**Researcher:** This site on the competence protein ComK, from Staphylococcus, mixes greasy and charged side chains along a helix, beside a strand whose backbone offers hydrogen bonds. How does a nanobody cover the hydrophobic parts while satisfying the polar groups among them?

The target sequence is: MLLPLFIHNANYYFHQATNAFDVEYELFAISLHQNKVFQHATFEVKTPQKILIKKNHELLWLKYQSHKIILEYPHKGNIILLNDVQSASFTIVNHQFIKIHLQSGGVMNTYEKNLYLSQ

The starting nanobody is: QVQLVESGGGLVQAGGSLRLSCAASGSIISVQAMGWYRQAPGKQRELVAAILSEGSTKYADSVKGRFTISRGNAKNTVYLQMNSLSVEDTAVYYCAARVLVPLPGGGQYELRFYWGQGTQVTVSS

Folding the sequences together gives this model.
Amino acid sequence: MLLPLFIHNANYYFHQATNAFDVEYELFAISLHQNKVFQHATFEVKTPQKILIKKNHELLWLKYQSHKIILEYPHKGNIILLNDVQSASFTIVNHQFIKIHLQSGGVMNTYEKNLYLSQ
Amino acid sequence: QVQLVESGGGLVQAGGSLRLSCAASGSIISVQAMGWYRQAPGKQRELVAAILSEGSTKYADSVKGRFTISRGNAKNTVYLQMNSLSVEDTAVYYCAARVLVPLPGGGQYELRFYWGQGTQVTVSS
């Protein structure tokens, strides 16, 4: 597995933006790599559409629901991170990485994206 | 509503410099990321630079060392300092942002994506 190449997805995204979804996805992906919510956290995939995130004795959910990627803070509310997601799945790769596979499309095109986050 | 307003484009000779600015205004809780994209005639739109709320930055390989994205003194404002410009930098430059906004009903929020209308940068040889 060439995991280091997938960890550097930022270079791919800088050169591949071609439409509104690609641009929105690119900023979303950059934000996830640098979001402190995911840094020093542990992840447990509960279903292909739902990840439990444990950090500092807090629990959060990263979910695909109703064509959206949502970050949910139990008893506090939620944040829609990405709209217009036609399908998504979350998996753990080599017990080290969260693979986020997304399909999305506007009226004209369907796009697939893979994003890898390290724990 | 949220609006992004760019300024600072224009005509410049190769080797010269320009500074672009972008300000986001409206009902904004916070800005998660701001950045610049560009589109040359007949080319695909590409990310040039982005800055996150924590101050970290990302650059396209083609602009590293020549362009610098920074935050301004005014809230929700970013600048793109473009040095050592060449003809290949000629494009329409668009500001883009991911902005946290509240949704009706309380306890619900959304990171929404906004574009500016673009500003032309033309580099003459």

**Modeller:** Every structure and binding outcome here is computed, not measured. Numbering runs sequentially along each chain, without an antibody scheme. In the starting design, the binder's CDR3 loop pairs with the backbone of target Asn78 and Ile80, while all three CDRs and part of the framework meet the stretch from target Val23 to Gln34.

**Researcher:** With that design as the current lead, what does arginine 98 to phenylalanine do in CDR3?

**Modeller:** The variant scores below the lead. Binder Arg98 lies against target Leu27 and Phe28 and hydrogen-bonds to the backbone of target Leu81. With phenylalanine, the model cannot place the binder reliably. The ring has no hydrogen-bond donor, which may be the cost.

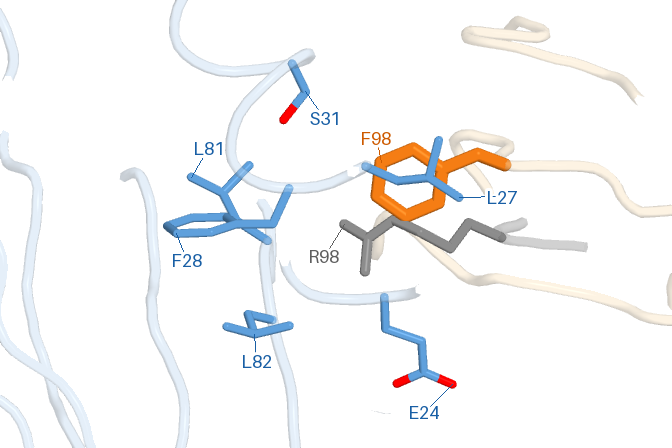
Arginine 98 to phenylalanine, with the old side chain gray, the new one orange and target residues, including Leu27, Phe28 and Leu81, blue. Throughout, dashed lines are the polar contacts of just the one model drawn; the text counts only contacts that most of the models share.

**Researcher:** And threonine 57 to valine, in CDR2?

**Modeller:** It comes out about level, so the lead stays. Binder Thr57 has no consistent contact with the target, and valine only grazes target Gln34. The hydroxyl probably matters little to the interface.

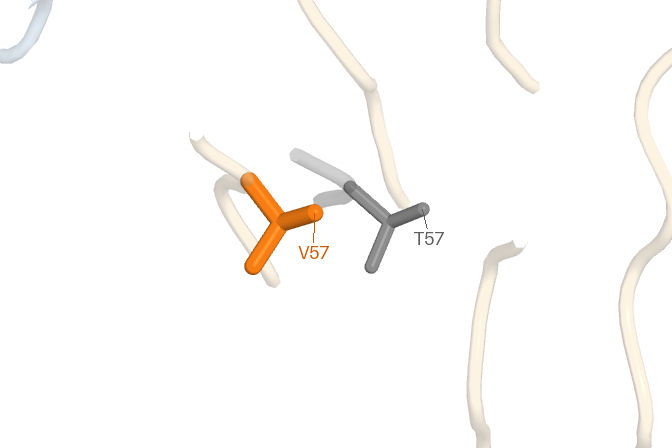
Threonine 57 to valine, with no target residue near enough to draw.

**Researcher:** What about glutamate 110 to leucine, in CDR3?

**Modeller:** By the model, that variant is far less likely to bind. Binder Glu110 rests on target Ile80 and hydrogen-bonds to target Asn83. The variant has no dependable pose. Leucine could in principle cover the isoleucine but cannot accept a hydrogen bond, suggesting that the polar tip matters.

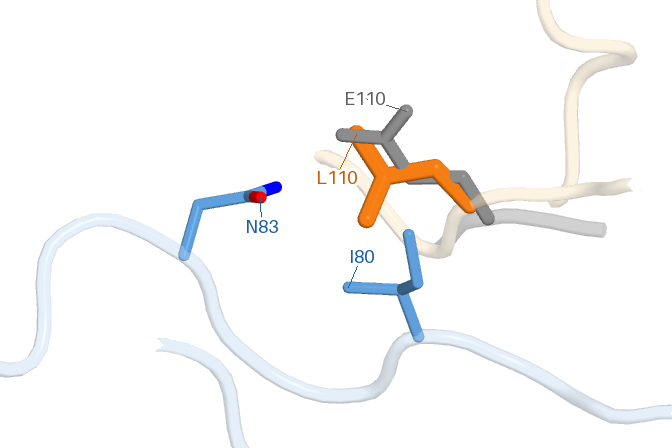
Glutamate 110 to leucine, overlaid on the earlier design's pose, with target Ile80 and Asn83.

**Researcher:** How does phenylalanine 113 to tyrosine fare in the same loop?

**Modeller:** It falls behind in the prediction. Binder Phe113 sits against Val23, Glu24 and Leu27 of the target helix, whereas tyrosine leaves the pose uncertain. Its hydroxyl adds length and polarity, either of which could suit this largely hydrophobic patch poorly.

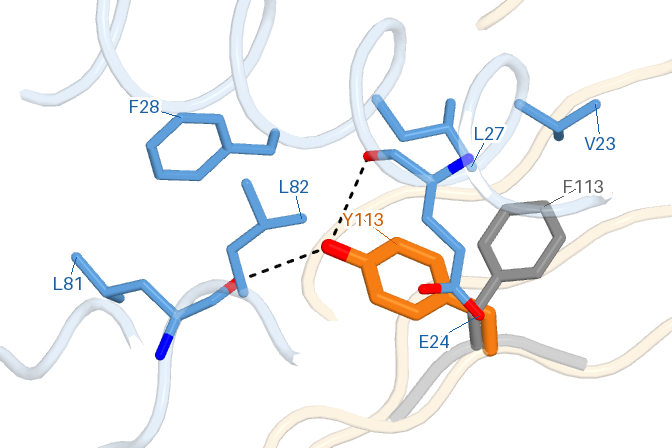
Phenylalanine 113 to tyrosine, near target Val23, Glu24 and Leu27.

**Researcher:** And glutamine 108 to leucine, also in CDR3?

**Modeller:** This scores below the lead. Binder Gln108 only brushes target Asn78, and the variant yields no trustworthy pose, so the contacts do not explain the drop.

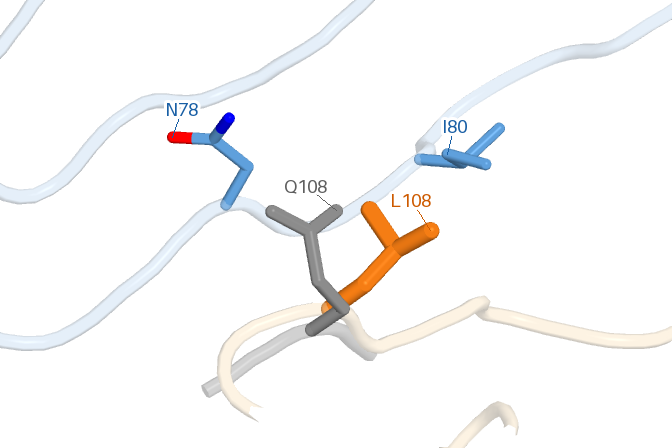
Glutamine 108 to leucine, beside target Asn78 and Ile80.

**Researcher:** Further along CDR3, what comes of leucine 111 to aspartate?

**Modeller:** The model makes it less likely to bind. Binder Leu111 covers target Ile79 and Leu81, and its backbone bonds to that of target Ile80. Aspartate gives no settled arrangement, plausibly because a carboxylate would shed water beside two hydrocarbon side chains and get little in return.

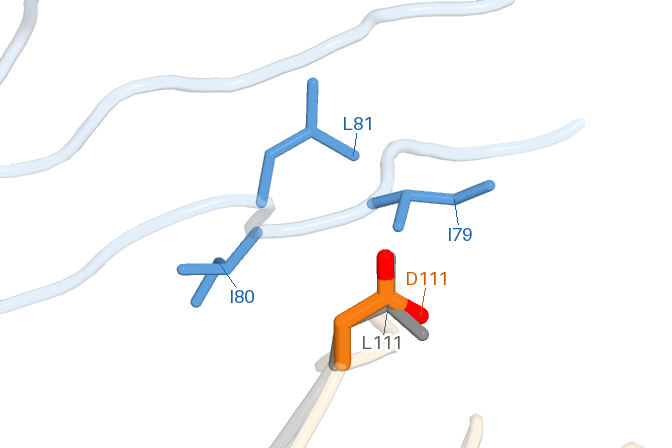
Leucine 111 to aspartate, with target Ile79, Ile80 and Leu81.

**Researcher:** And leucine 111 to phenylalanine?

**Modeller:** That comes out ahead in the prediction and becomes the current lead. Binder Phe111 keeps the packing on target Ile79 and Leu81 and the backbone bond to target Ile80. With the same partners, the larger ring may simply cover them more fully. The gain comes although binder Tyr37 loses its hydrogen bond to the backbone of target Val23.

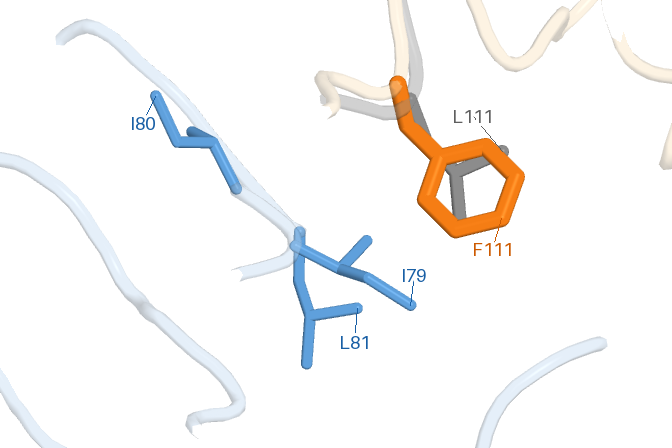
Leucine 111 to phenylalanine, with the old binder overlaid on the new pose beside target Ile79, Ile80 and Leu81.

**Researcher:** With binder Phe111 carried forward, what does phenylalanine 113 to aspartate do?

**Modeller:** It scores far below the lead. The ring that meets target Val23, Glu24 and Leu27 is gone, and no reliable pose emerges. Aspartate likely both forfeits hydrophobic cover and brings a negative charge near that glutamate.

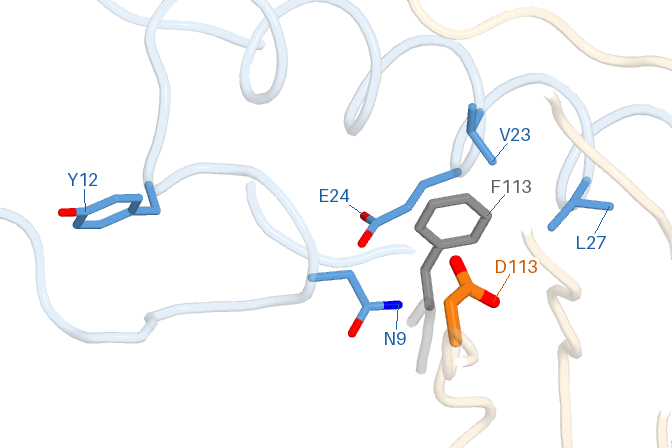
Phenylalanine 113 to aspartate, with target residues including Val23, Glu24 and Leu27.

**Researcher:** What about glutamate 110 to aspartate?

**Modeller:** The prediction puts it behind. Binder Asp110 still touches target Ile80 and hydrogen-bonds to target Asn83, as glutamate does, so the contacts alone give no reason. Being one methylene shorter, it may reach the same partners with poorer geometry.

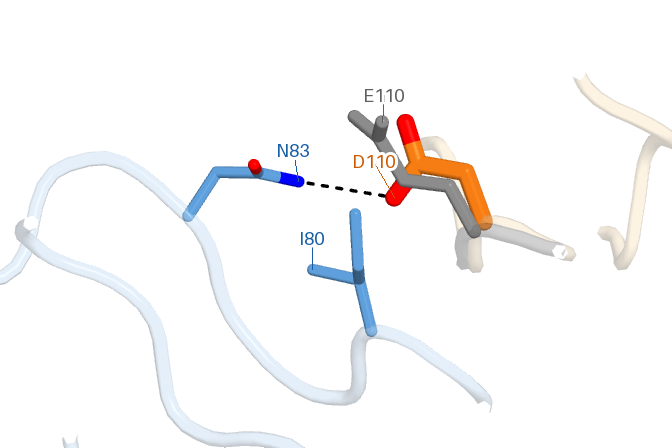
Glutamate 110 to aspartate, beside target Ile80 and Asn83.

**Researcher:** How does arginine 98 to tyrosine compare?

**Modeller:** It is much less likely to bind, by the model. Arginine spans target Leu27, Phe28 and the Leu81 backbone, while the tyrosine variant cannot be placed with confidence. Tyrosine can donate a hydrogen bond, but its rigid ring presumably cannot deliver it where flexible arginine does, and it carries no positive charge.

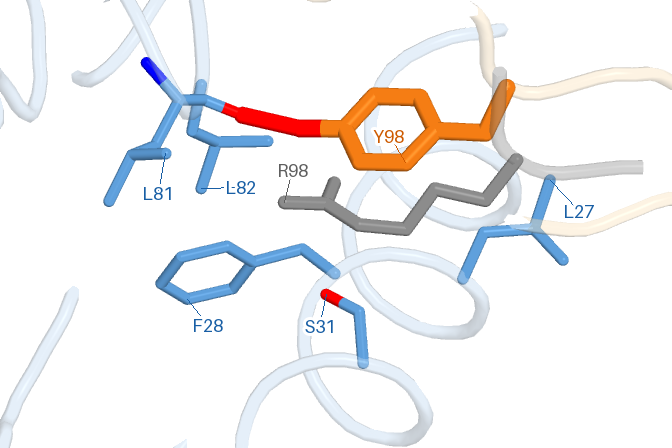
Arginine 98 to tyrosine, near target Leu27, Phe28 and Leu81.

**Researcher:** And phenylalanine 113 to leucine?

**Modeller:** This variant scores above the current lead and replaces it. Binder Leu113 keeps contact with target Val23 and Glu24 but gives up target Leu27, and the pose shifts. A smaller hydrophobic side chain may let the binder settle more comfortably against the helix.

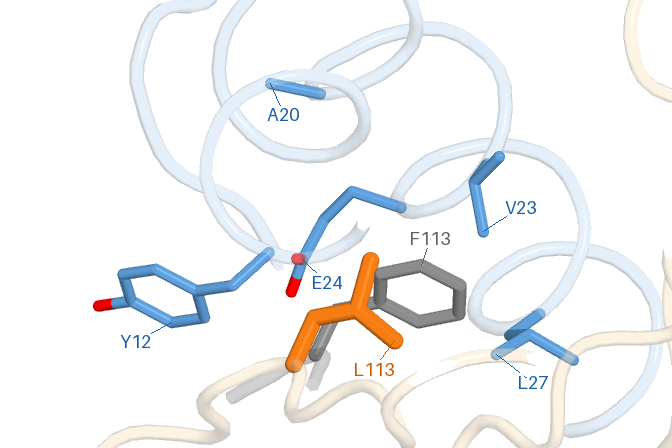
Phenylalanine 113 to leucine, with target residues including Val23, Glu24 and Leu27.

**Researcher:** On that background, what happens with arginine 98 to leucine?

**Modeller:** It lands far behind in the prediction. In the current lead, binder Arg98 forms a salt bridge with target Glu24, besides touching target Leu27 and Phe28 and bonding to the Leu81 backbone. Leucine can make neither polar interaction, and its pose is unresolved. Together with the aromatic replacements, this suggests that hydrophobic bulk cannot stand in for arginine's reach and charged tip.

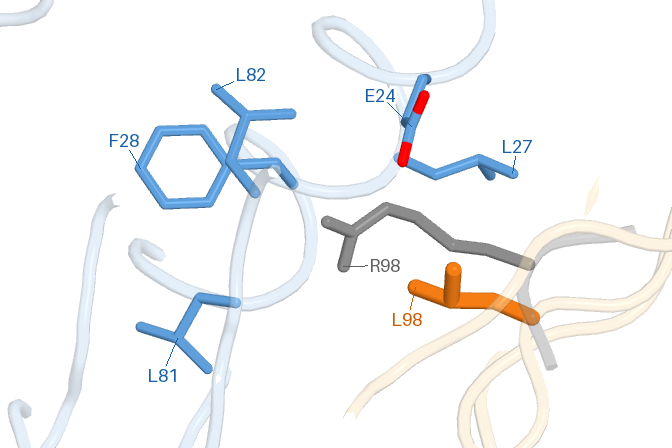
Arginine 98 to leucine, near target Glu24, Leu27, Phe28 and Leu81.

**Researcher:** In CDR2, what does leucine 52 to serine do?

**Modeller:** By the model, it is far more likely to bind, and it becomes the current lead. Binder Leu52 touches target Ile30, Ser31 and Gln34, whereas serine keeps only Ile30. Elsewhere, binder Ala33 now meets target Leu27, binder Gln44 meets target His15, and binder Glu54 meets target Lys36. Binder Ser56 loses its hydrogen bond to target Gln34, and binder Arg98 its packing on target Phe28. My inference is that leucine's bulk holds neighbouring surfaces apart, and a small residue lets them fit together.

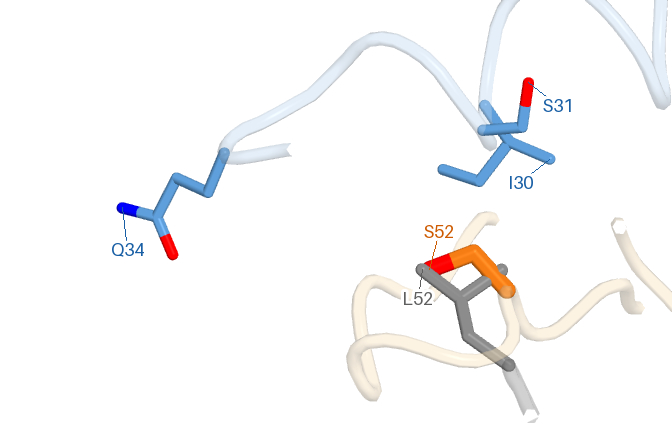
Leucine 52 to serine, with target Ile30, Ser31 and Gln34.

**Researcher:** Keeping binder Ser52, what about glycine 107 to leucine in CDR3?

**Modeller:** The prediction is essentially unchanged, and glycine stays. Either residue makes the same backbone hydrogen bond with target Asn78. That bond needs no side chain, which may explain why adding one matters so little.

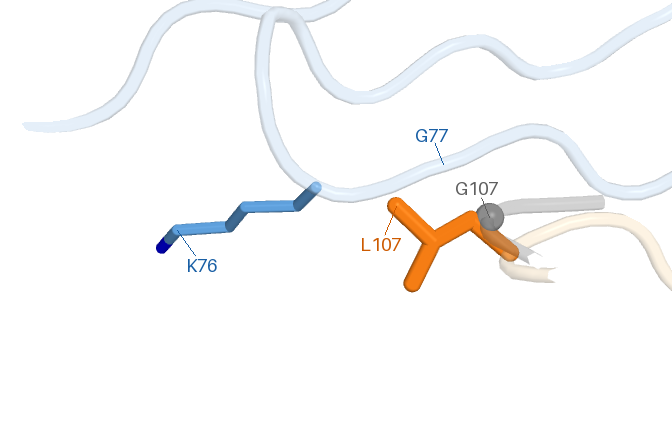
Glycine 107 to leucine, near target Lys76 and Gly77.

**Researcher:** And leucine 113 to aspartate?

**Modeller:** That scores far below the lead. Binder Leu113 lies against target Val23 and Glu24, and with aspartate the model finds no convincing pose. As when it replaces phenylalanine here, an acid seems badly matched to a valine and another acid.

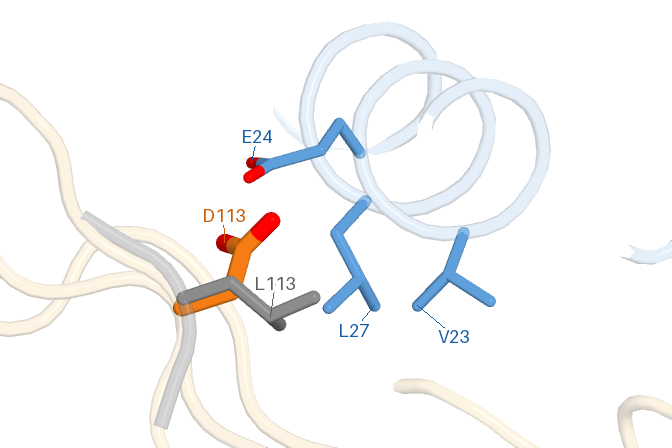
Leucine 113 to aspartate, overlaid on the earlier design's pose, with target Val23, Glu24 and Leu27.

**Researcher:** How does glutamate 54 to threonine fare in CDR2?

**Modeller:** It roughly ties with the lead and is not carried forward. Binder Glu54 leans on target Lys36, while threonine instead hydrogen-bonds to the backbone of target His33. Binder Gln44 also loses touch with target His15. The gain and the losses appear to balance.

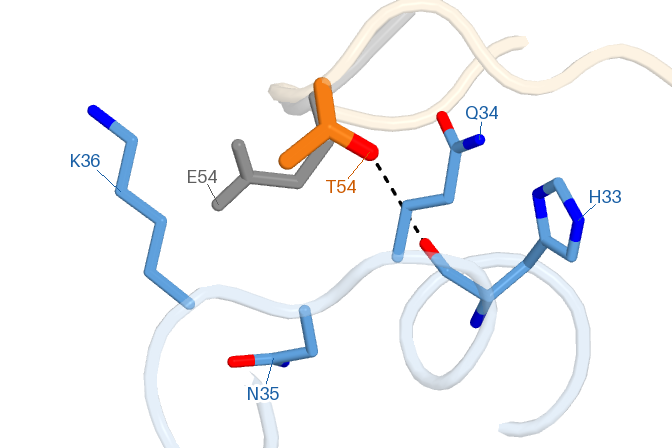
Glutamate 54 to threonine, beside target His33, Gln34, Asn35 and Lys36.

**Researcher:** What of leucine 113 to valine?

**Modeller:** The two score about the same, so leucine remains. Valine keeps target Glu24 and trades target Val23 for Leu27. Binder Arg98 regains packing on target Phe28 but loses it on Glu24, and binder Ala33 and Gln44 part from target Leu27 and His15, respectively. Either compact aliphatic side chain seems to serve.

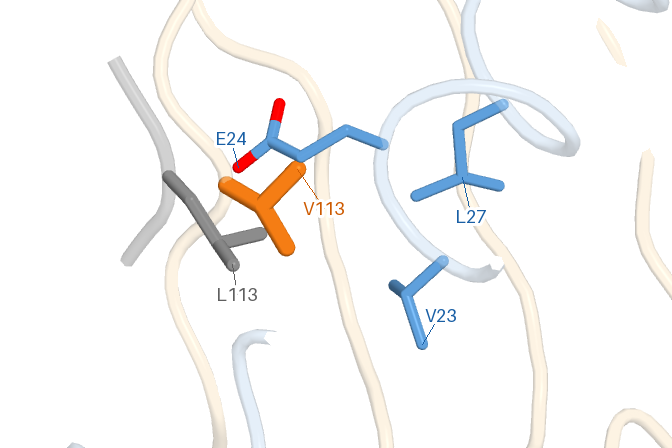
Leucine 113 to valine, with target Val23, Glu24 and Leu27.

**Researcher:** And alanine 33 to tyrosine, in CDR1?

**Modeller:** It comes out far behind in the prediction. Binder Ala33 touches only target Leu27, and tyrosine adds packing on target Ile30 and a hydrogen bond to target Gln34. However, the pose shifts, and binder Gln44, Ser52 and Glu54 lose their respective contacts with target His15, Ile30 and Lys36. The large ring probably gains its local contacts at the expense of the wider fit.

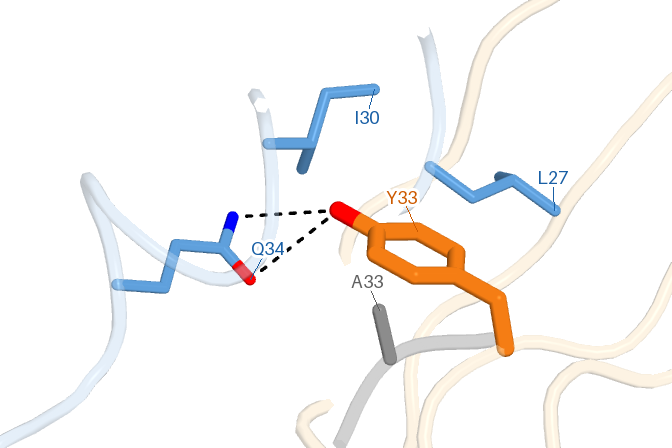
Alanine 33 to tyrosine, with target Leu27, Ile30 and Gln34.

**Researcher:** Which design ranks highest overall?

**Modeller:** The one combining leucine 111 to phenylalanine, phenylalanine 113 to leucine and leucine 52 to serine. It scores far above the start, and its interface is predicted with confidence.

Its sequence is: QVQLVESGGGLVQAGGSLRLSCAASGSIISVQAMGWYRQAPGKQRELVAAISSEGSTKYADSVKGRFTISRGNAKNTVYLQMNSLSVEDTAVYYCAARVLVPLPGGGQYEFRLYWGQGTQVTVSS

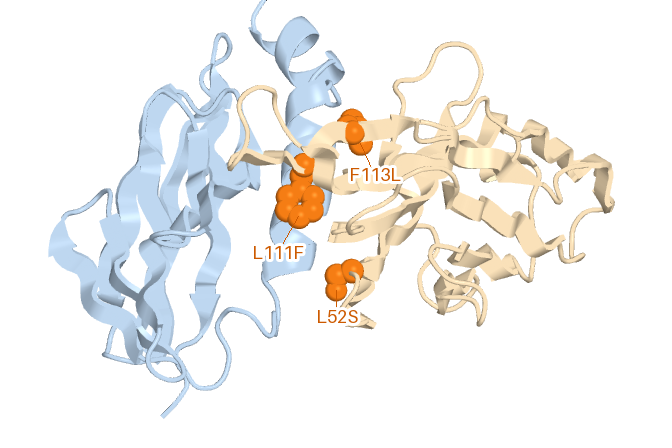
The whole final complex, with the target pale blue, the binder pale orange and side chains that differ from the start as orange spheres.

**Researcher:** What does this target want from a binder?

**Modeller:** The predictions favor a CDR3 that engages both strand and helix. Binder Gly107, Tyr109 and Phe111 pair with the backbone of target Asn78 and Ile80. Binder position 111 does best with an aromatic ring over target Ile79 and Leu81, and position 110 with glutamate reaching target Asn83. Binder Arg98 links target Glu24 and Leu27 to the Leu81 backbone and outranks every replacement tried.

Along the helix, they favor a compact aliphatic residue, leucine or valine, at binder position 113, and small residues at binder positions 33 and 52. Binder Gln32, Tyr37, Leu47 and Trp115 also meet the helix, though no variant tests them. Binder positions 54, 57 and 107 each tolerate the one edit tried.

The predictions argue against aspartate at binder positions 111 and 113, tyrosine at 113, leucine at 108, a shorter or nonpolar side chain at 110, and bulk at 33 or 52, even when the larger side chain itself touches more of the target.